Q: How does a small protein grip a site where strand backbone and greasy side chains lie beside a helix bearing charged and polar groups? The target is the hydrogenase maturation factor HypA from Nguyenibacter vanlangensis.

Target: MHEMSLAENLLALIEEESRKQGFRCVHTVTVAIGVLGPVEPMALQFCFAAVARGTLAHKARLQIETVPANGFCPDCGYTGSVTEWHQDCPRCALANLVVTGGDDFFLTGLEVI

Starting 72-residue minibinder: GKYKKAILLVYVDLNGDDDDYELVFEEEVDVENEEDLEKARKRLRRIREEVKKKYKGKAKISSVLIVDREEN

Predicted starting complex, target first:
Amino acid sequence: MHEMSLAENLLALIEEESRKQGFRCVHTVTVAIGVLGPVEPMALQFCFAAVARGTLAHKARLQIETVPANGFCPDCGYTGSVTEWHQDCPRCALANLVVTGGDDFFLTGLEVI
Amino acid sequence: GKYKKAILLVYVDLNGDDDDYELVFEEEVDVENEEDLEKARKRLRRIREEVKKKYKGKAKISSVLIVDREEN
């Protein structure tokens, strides 16, 4: 499962940082995922809770933030965020947005003790 | 105060393989309040953009803010 592998890697990174920084308990883990990408937030939540069991992150809240893709309309010059595949241009209503990004996965923050 | 420090980290992933992150920047700052923390967030964003320019957009760049708080 893709989300299980991501959760395992996320925990490994947290454990490595714990060894370097000396924190013993993780209260919050914040990740950003691309809104158009393959990561399912609820599956990631479940997988992280499972891999975190019995670790310094066992009580951690996983905060998942979504990152929009970028869109460009070649007909009217609109630029802006895109949150769905095949989104119409909000300025001219044509189904022509050129979409970039939106498939990211990042650890962005930890709150620790 | 409730805060002790923040740690600013920037990682680079050249292959898009989520297991292959390399740490390219690390800085620890003392923080006493939310204003210090916001300054740290702004600094991290600036450093992330500098690293992104260095790799000319050919790598995934991620940044992590670790907030280390006092036990209560």

A: The binder's third strand pairs with a target strand, while its first two strands reach the helix. Every structure and change in binding here is predicted, not measured.

Q: Should D68L be considered a downgrade from the starting design?

A: No, a predicted upgrade, and it becomes the incumbent. On strand 3, aspartate contacts only target V112, while leucine also reaches F23 and I113, plausibly suiting this nonpolar patch better than a charge.

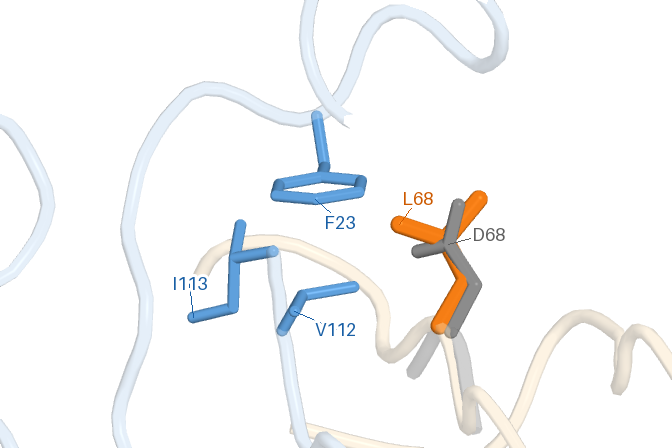
D68L, with the old side chain gray, the new one orange, and target F23, V112 and I113 blue. Each close-up shows one of several predicted models, with close polar atoms joined by dashes; a bond that most other predictions lack is treated as absent in the text.

Q: Consider I7M. Does it raise, lower, or preserve binding?

A: Lowers it, by prediction. Either strand 1 side chain rests against target Q21, so the contacts don't explain the loss.

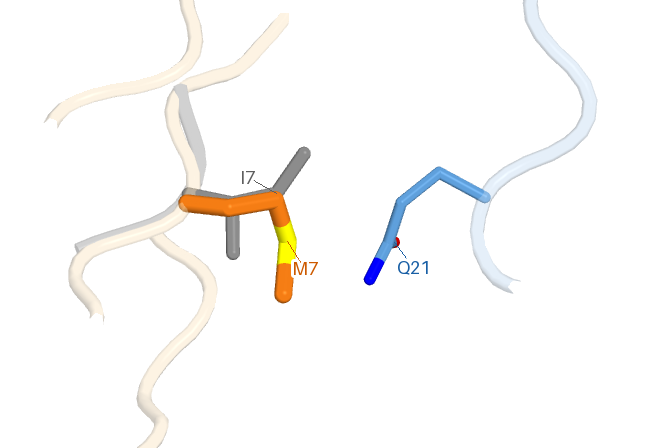
I7M beside target Q21.

Q: Does V67K/R69L improve binding?

A: No, modelled binding worsens. The salt bridge to target E111 moves along strand 3 from position 69 to 67, and the leucine lies against target E111, V112 and I113. Backbone pairing survives, and either mutation could be responsible.

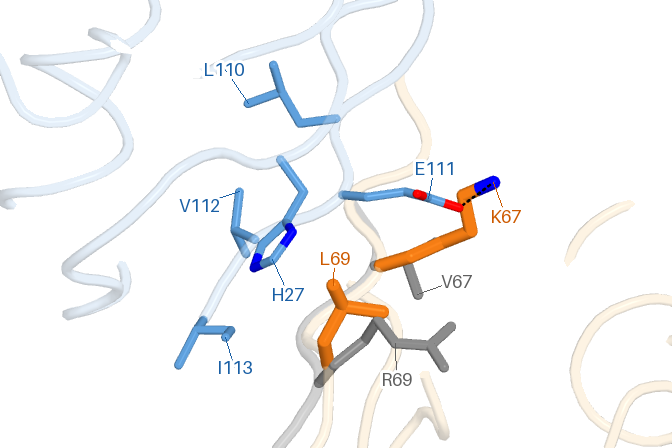
V67K/R69L with target H27 and L110 through I113.

Q: I'm thinking about E26D/E71S. Worth it?

A: Probably not; binding is predicted to fall. On strand 2, the shorter aspartate loses glancing contacts with target K20 and Q21. In the loop, serine gives up the salt bridge to target R24 and most contact with I113. Binder S62 also leaves target F106.

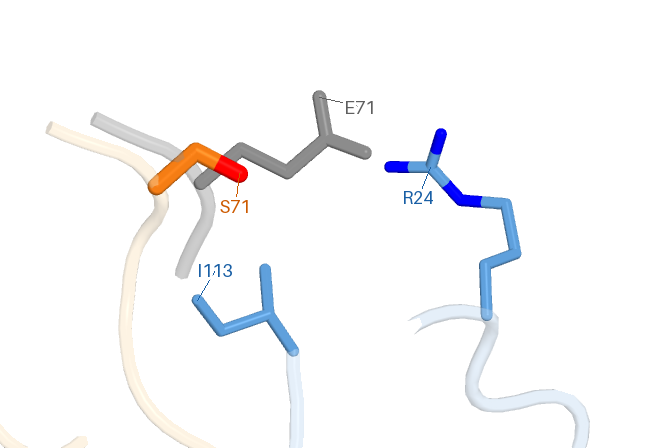
E71S near target R24 and I113.

Q: Is K5Y/E70W a downgrade from the incumbent?

A: Yes, a large predicted downgrade. Tyrosine on strand 1 only grazes target Q21, where lysine had no steady partner, and the loop tryptophan loses glutamate's faint touch on target I113. Elsewhere, binder L9 and Y11 gain helix contacts while S62 loses target F106. These shifts hardly explain so large a drop.

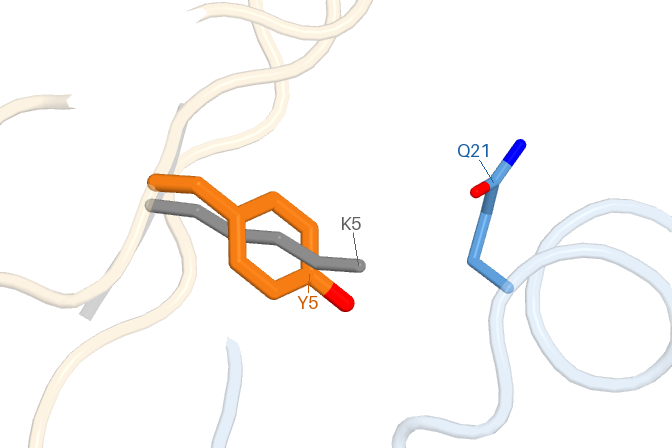
K5Y beside target Q21.

Q: Take I66R/E71V. Does binding rise, fall, or hold?

A: It falls sharply in the prediction, and this candidate cannot be placed reliably on the target. Binder I66 sits against target E17, L110 and V112, and E71 pairs with target R24. Forcing a charge into the isoleucine's largely nonpolar seat is a likely cause, though neither mutation is isolated.

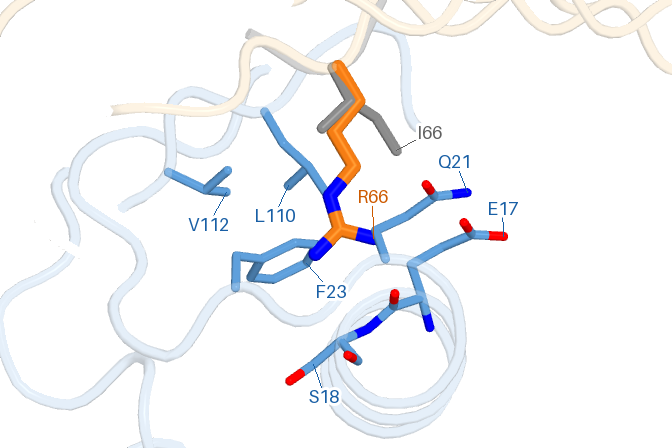
I66R laid onto the incumbent's pose, among target E17, S18, Q21, F23, L110 and V112.

Q: Does S62M/R69L improve binding?

A: Yes, computed binding improves, and both mutations join the incumbent. On strand 3, serine meets only target F106, whereas methionine spans L13, F106 and L107. Leucine keeps the backbone bond to target V112 but forfeits the E111 salt bridge. The added hydrophobic contact may outweigh that loss.

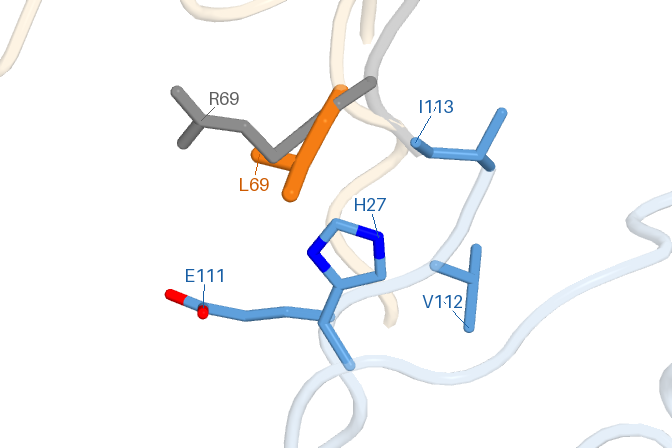
R69L with target H27, E111, V112 and I113.

Q: What about V67K alone? Worth it?

A: Probably not; weaker binding is expected. Lysine keeps valine's backbone bonds to target L110 and V112 and adds a salt bridge to E111. Both candidates carrying it lose, perhaps because an exposed ion pair cannot replace valine's preference for strands.

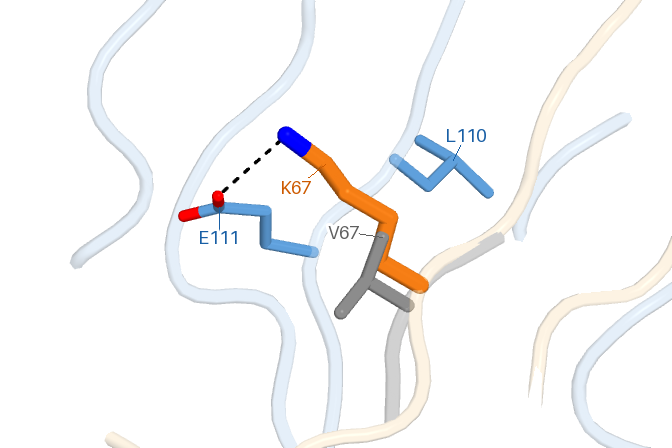
V67K beside target L110 and E111.

Q: Should L23T/L68V count as a downgrade?

A: No, a predicted upgrade, and the new incumbent. On strand 2, threonine hydrogen-bonds to target K20, which leucine merely brushes. Valine keeps the contact with target V112, and binder Y11 settles against target E17. A polar partner for lysine and two strand-favoring side chains could each help.

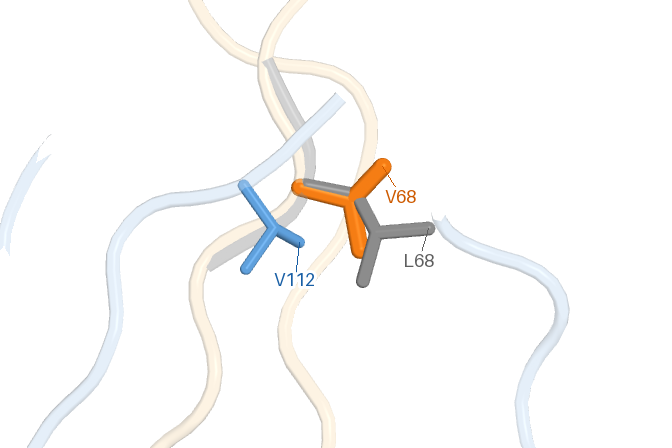
L68V against target V112.

Q: Consider S63W/V68M. Does it raise, lower, or preserve binding?

A: Lowers it, in the model. On strand 3, tryptophan leans on target F106 and T108, where serine skims L107 and T108. Methionine adds target F23 to valine's V112 contact. The interface gains contacts, which leaves the loss unexplained.

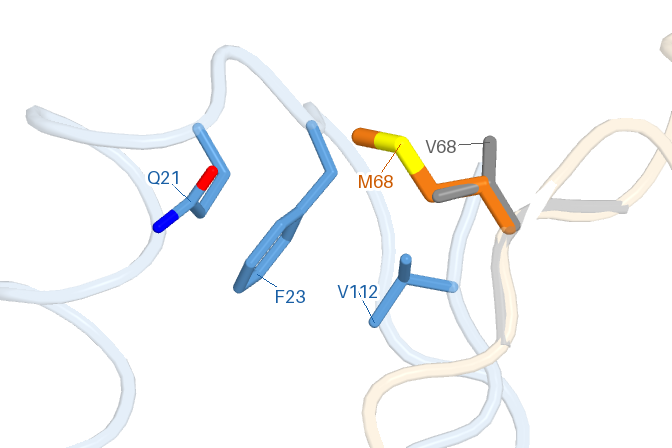
V68M with target Q21, F23 and V112.

Q: Does M62V improve binding?

A: No, it weakens predicted binding. Valine scarcely reaches target F106 and loses L13 and L107, suggesting that this hydrophobic cluster needs a longer side chain. Binder E71 also loses its salt bridge to target R24.

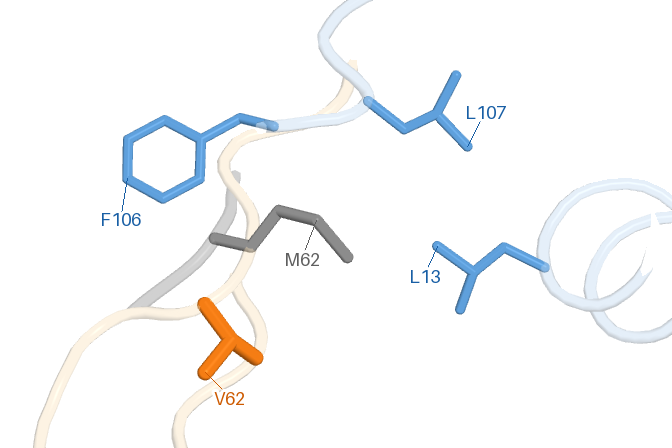
M62V facing target L13, F106 and L107.

Q: Would K60V/V64A be worth it?

A: Probably not; binding is predicted to drop. Valine at 60 loses lysine's contact with target F106. Alanine still meets target L107 and T108, but offers less surface. Thinner packing along strand 3 may be the cost, despite a new salt bridge from binder E26 to target K20.

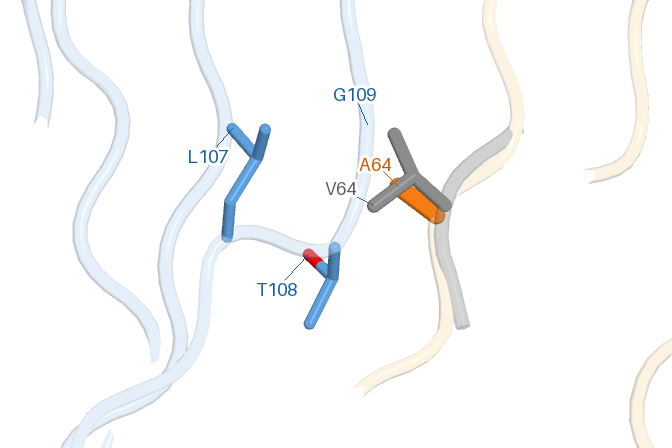
V64A beside target L107, T108 and G109.

Q: Is V64I/L65A a step down from the incumbent?

A: No, essentially a lateral move in predicted binding, so the incumbent stays. Isoleucine covers target L107 and T108 as valine does. Alanine retains leucine's bonds to target T108 and L110, which use only the backbone. A few contacts shift elsewhere without evident net effect.

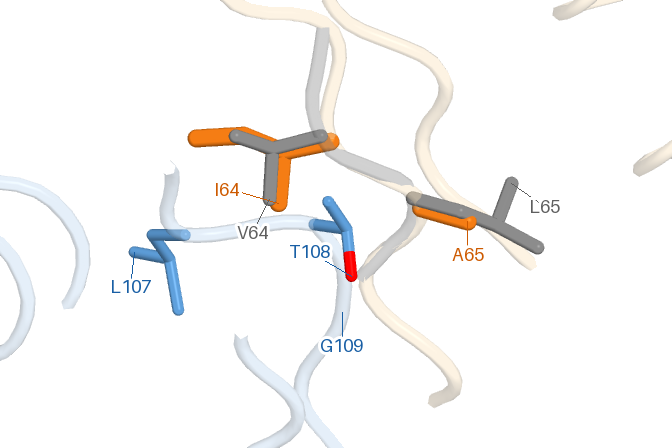
V64I/L65A with target L107, T108 and G109.

Q: Take V68N/L69F. Does binding rise, fall, or hold?

A: It is computed to fall. Asparagine still touches target V112, while phenylalanine keeps the backbone bond and adds contact with target E111. A polar amide may suit the nonpolar patch poorly, though the two effects cannot be separated.

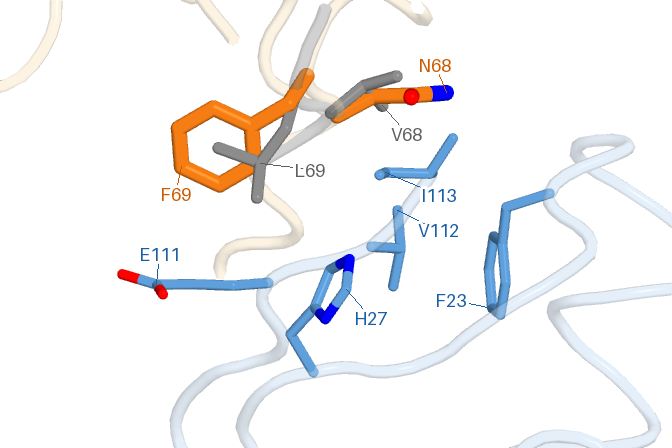
V68N/L69F among target F23, H27, E111, V112 and I113.

Q: Does E26K improve binding?

A: No, it's predicted to be roughly neutral and isn't kept. Either residue hydrogen-bonds to target Q21, whose amide can both donate and accept. That may be why reversing the charge is tolerated, even with some packing lost elsewhere.

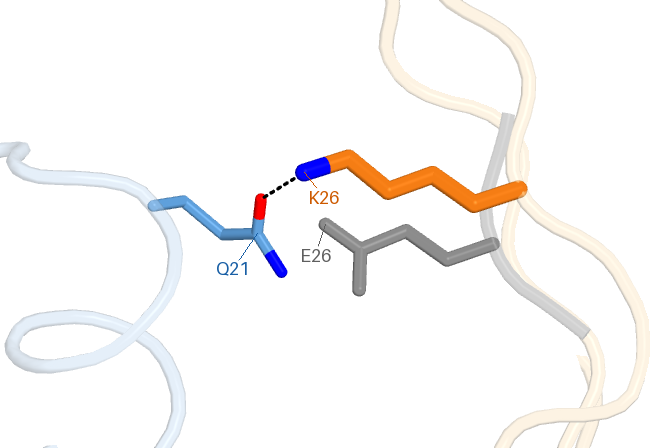
E26K beside target Q21.

Q: I'm thinking about L69P. Worth it?

A: No; a steep fall in binding is predicted. Proline loses the backbone hydrogen bond to target V112, and binder E71 comes away from target I113. With no amide hydrogen and a constrained ring, proline probably disrupts the end of the strand pairing.

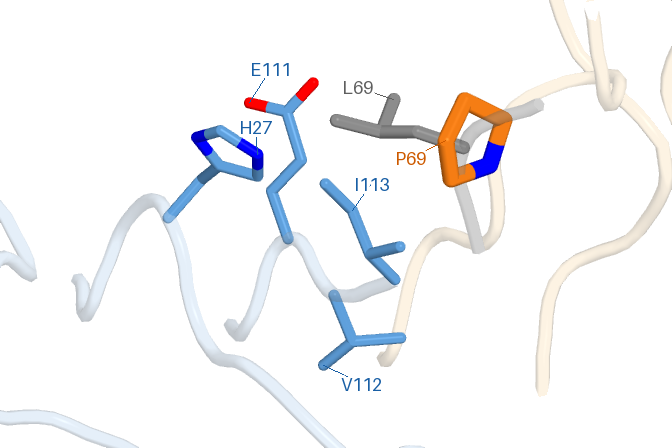
L69P with target H27, E111, V112 and I113.

Q: Should I7V/M62F be considered a downgrade?

A: No, the prediction is about level, and the incumbent stands. Valine keeps isoleucine's contact with target Q21. Phenylalanine reaches target L13 and F106 but not L107, and binder K60 gains a hydrogen bond to the backbone of target F105. Another large hydrophobe seems acceptable at 62.

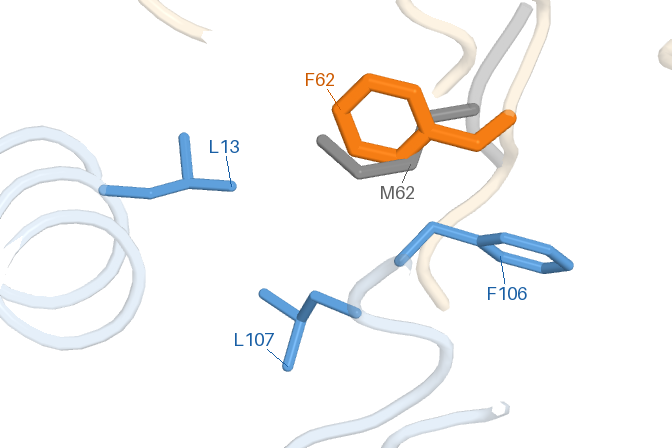
M62F facing target L13, F106 and L107.

Q: Consider E71S alone. Does it raise, lower, or preserve binding?

A: Preserves it, by prediction, and it isn't adopted. Serine loses the salt bridge to target R24 and most contact with I113, so these appear dispensable. That points toward E26D in the earlier E26D/E71S loss, although the incumbent has since changed.

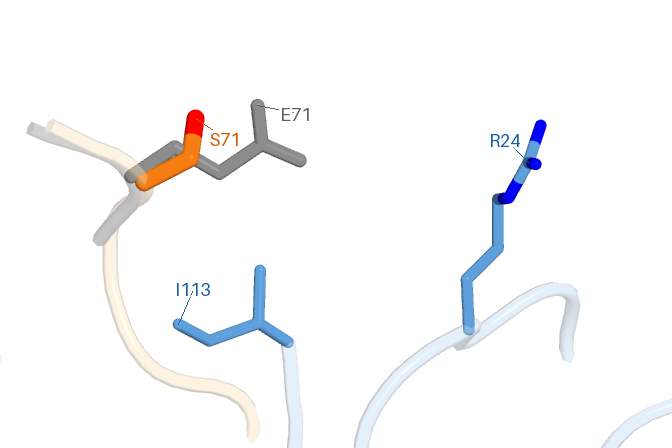
E71S near target R24 and I113.

Q: Which design is best overall?

A: The one carrying L23T/S62M/D68V/R69L. It is predicted to bind far better than the start, with a confidently modelled interface.

Final sequence: GKYKKAILLVYVDLNGDDDDYETVFEEEVDVENEEDLEKARKRLRRIREEVKKKYKGKAKIMSVLIVVLEEN

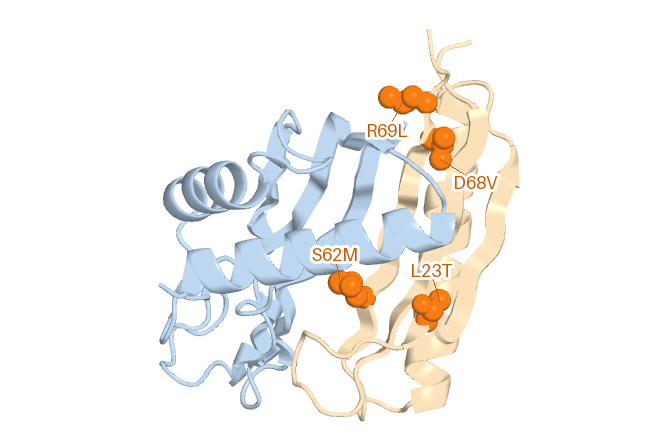
The final complex, with the target pale blue, the binder pale orange, and side chains that differ from the start as orange spheres.

Q: What does this target want from a binder?

A: The predictions favor unbroken backbone pairing from binder positions 65, 67 and 69 to target T108, L110 and V112. Along that strand, they favor a long hydrophobe at 62 for the cluster around target L13 and F106, valine or isoleucine at 64, isoleucine at 66, valine at 67, and valine or leucine at 68. Toward the helix, they favor a branched side chain at binder position 7 and hydrogen-bonding groups at 11, 23 and 26 for target E17, K20 and Q21.

They disfavor proline at 69, lysine at 67 and a short side chain at 62. Less certainly, since the evidence comes from paired mutations, they also disfavor charge at 66 and bulky aromatics at 5, 63 or 70. An extra contact or salt bridge does not by itself mean better predicted binding.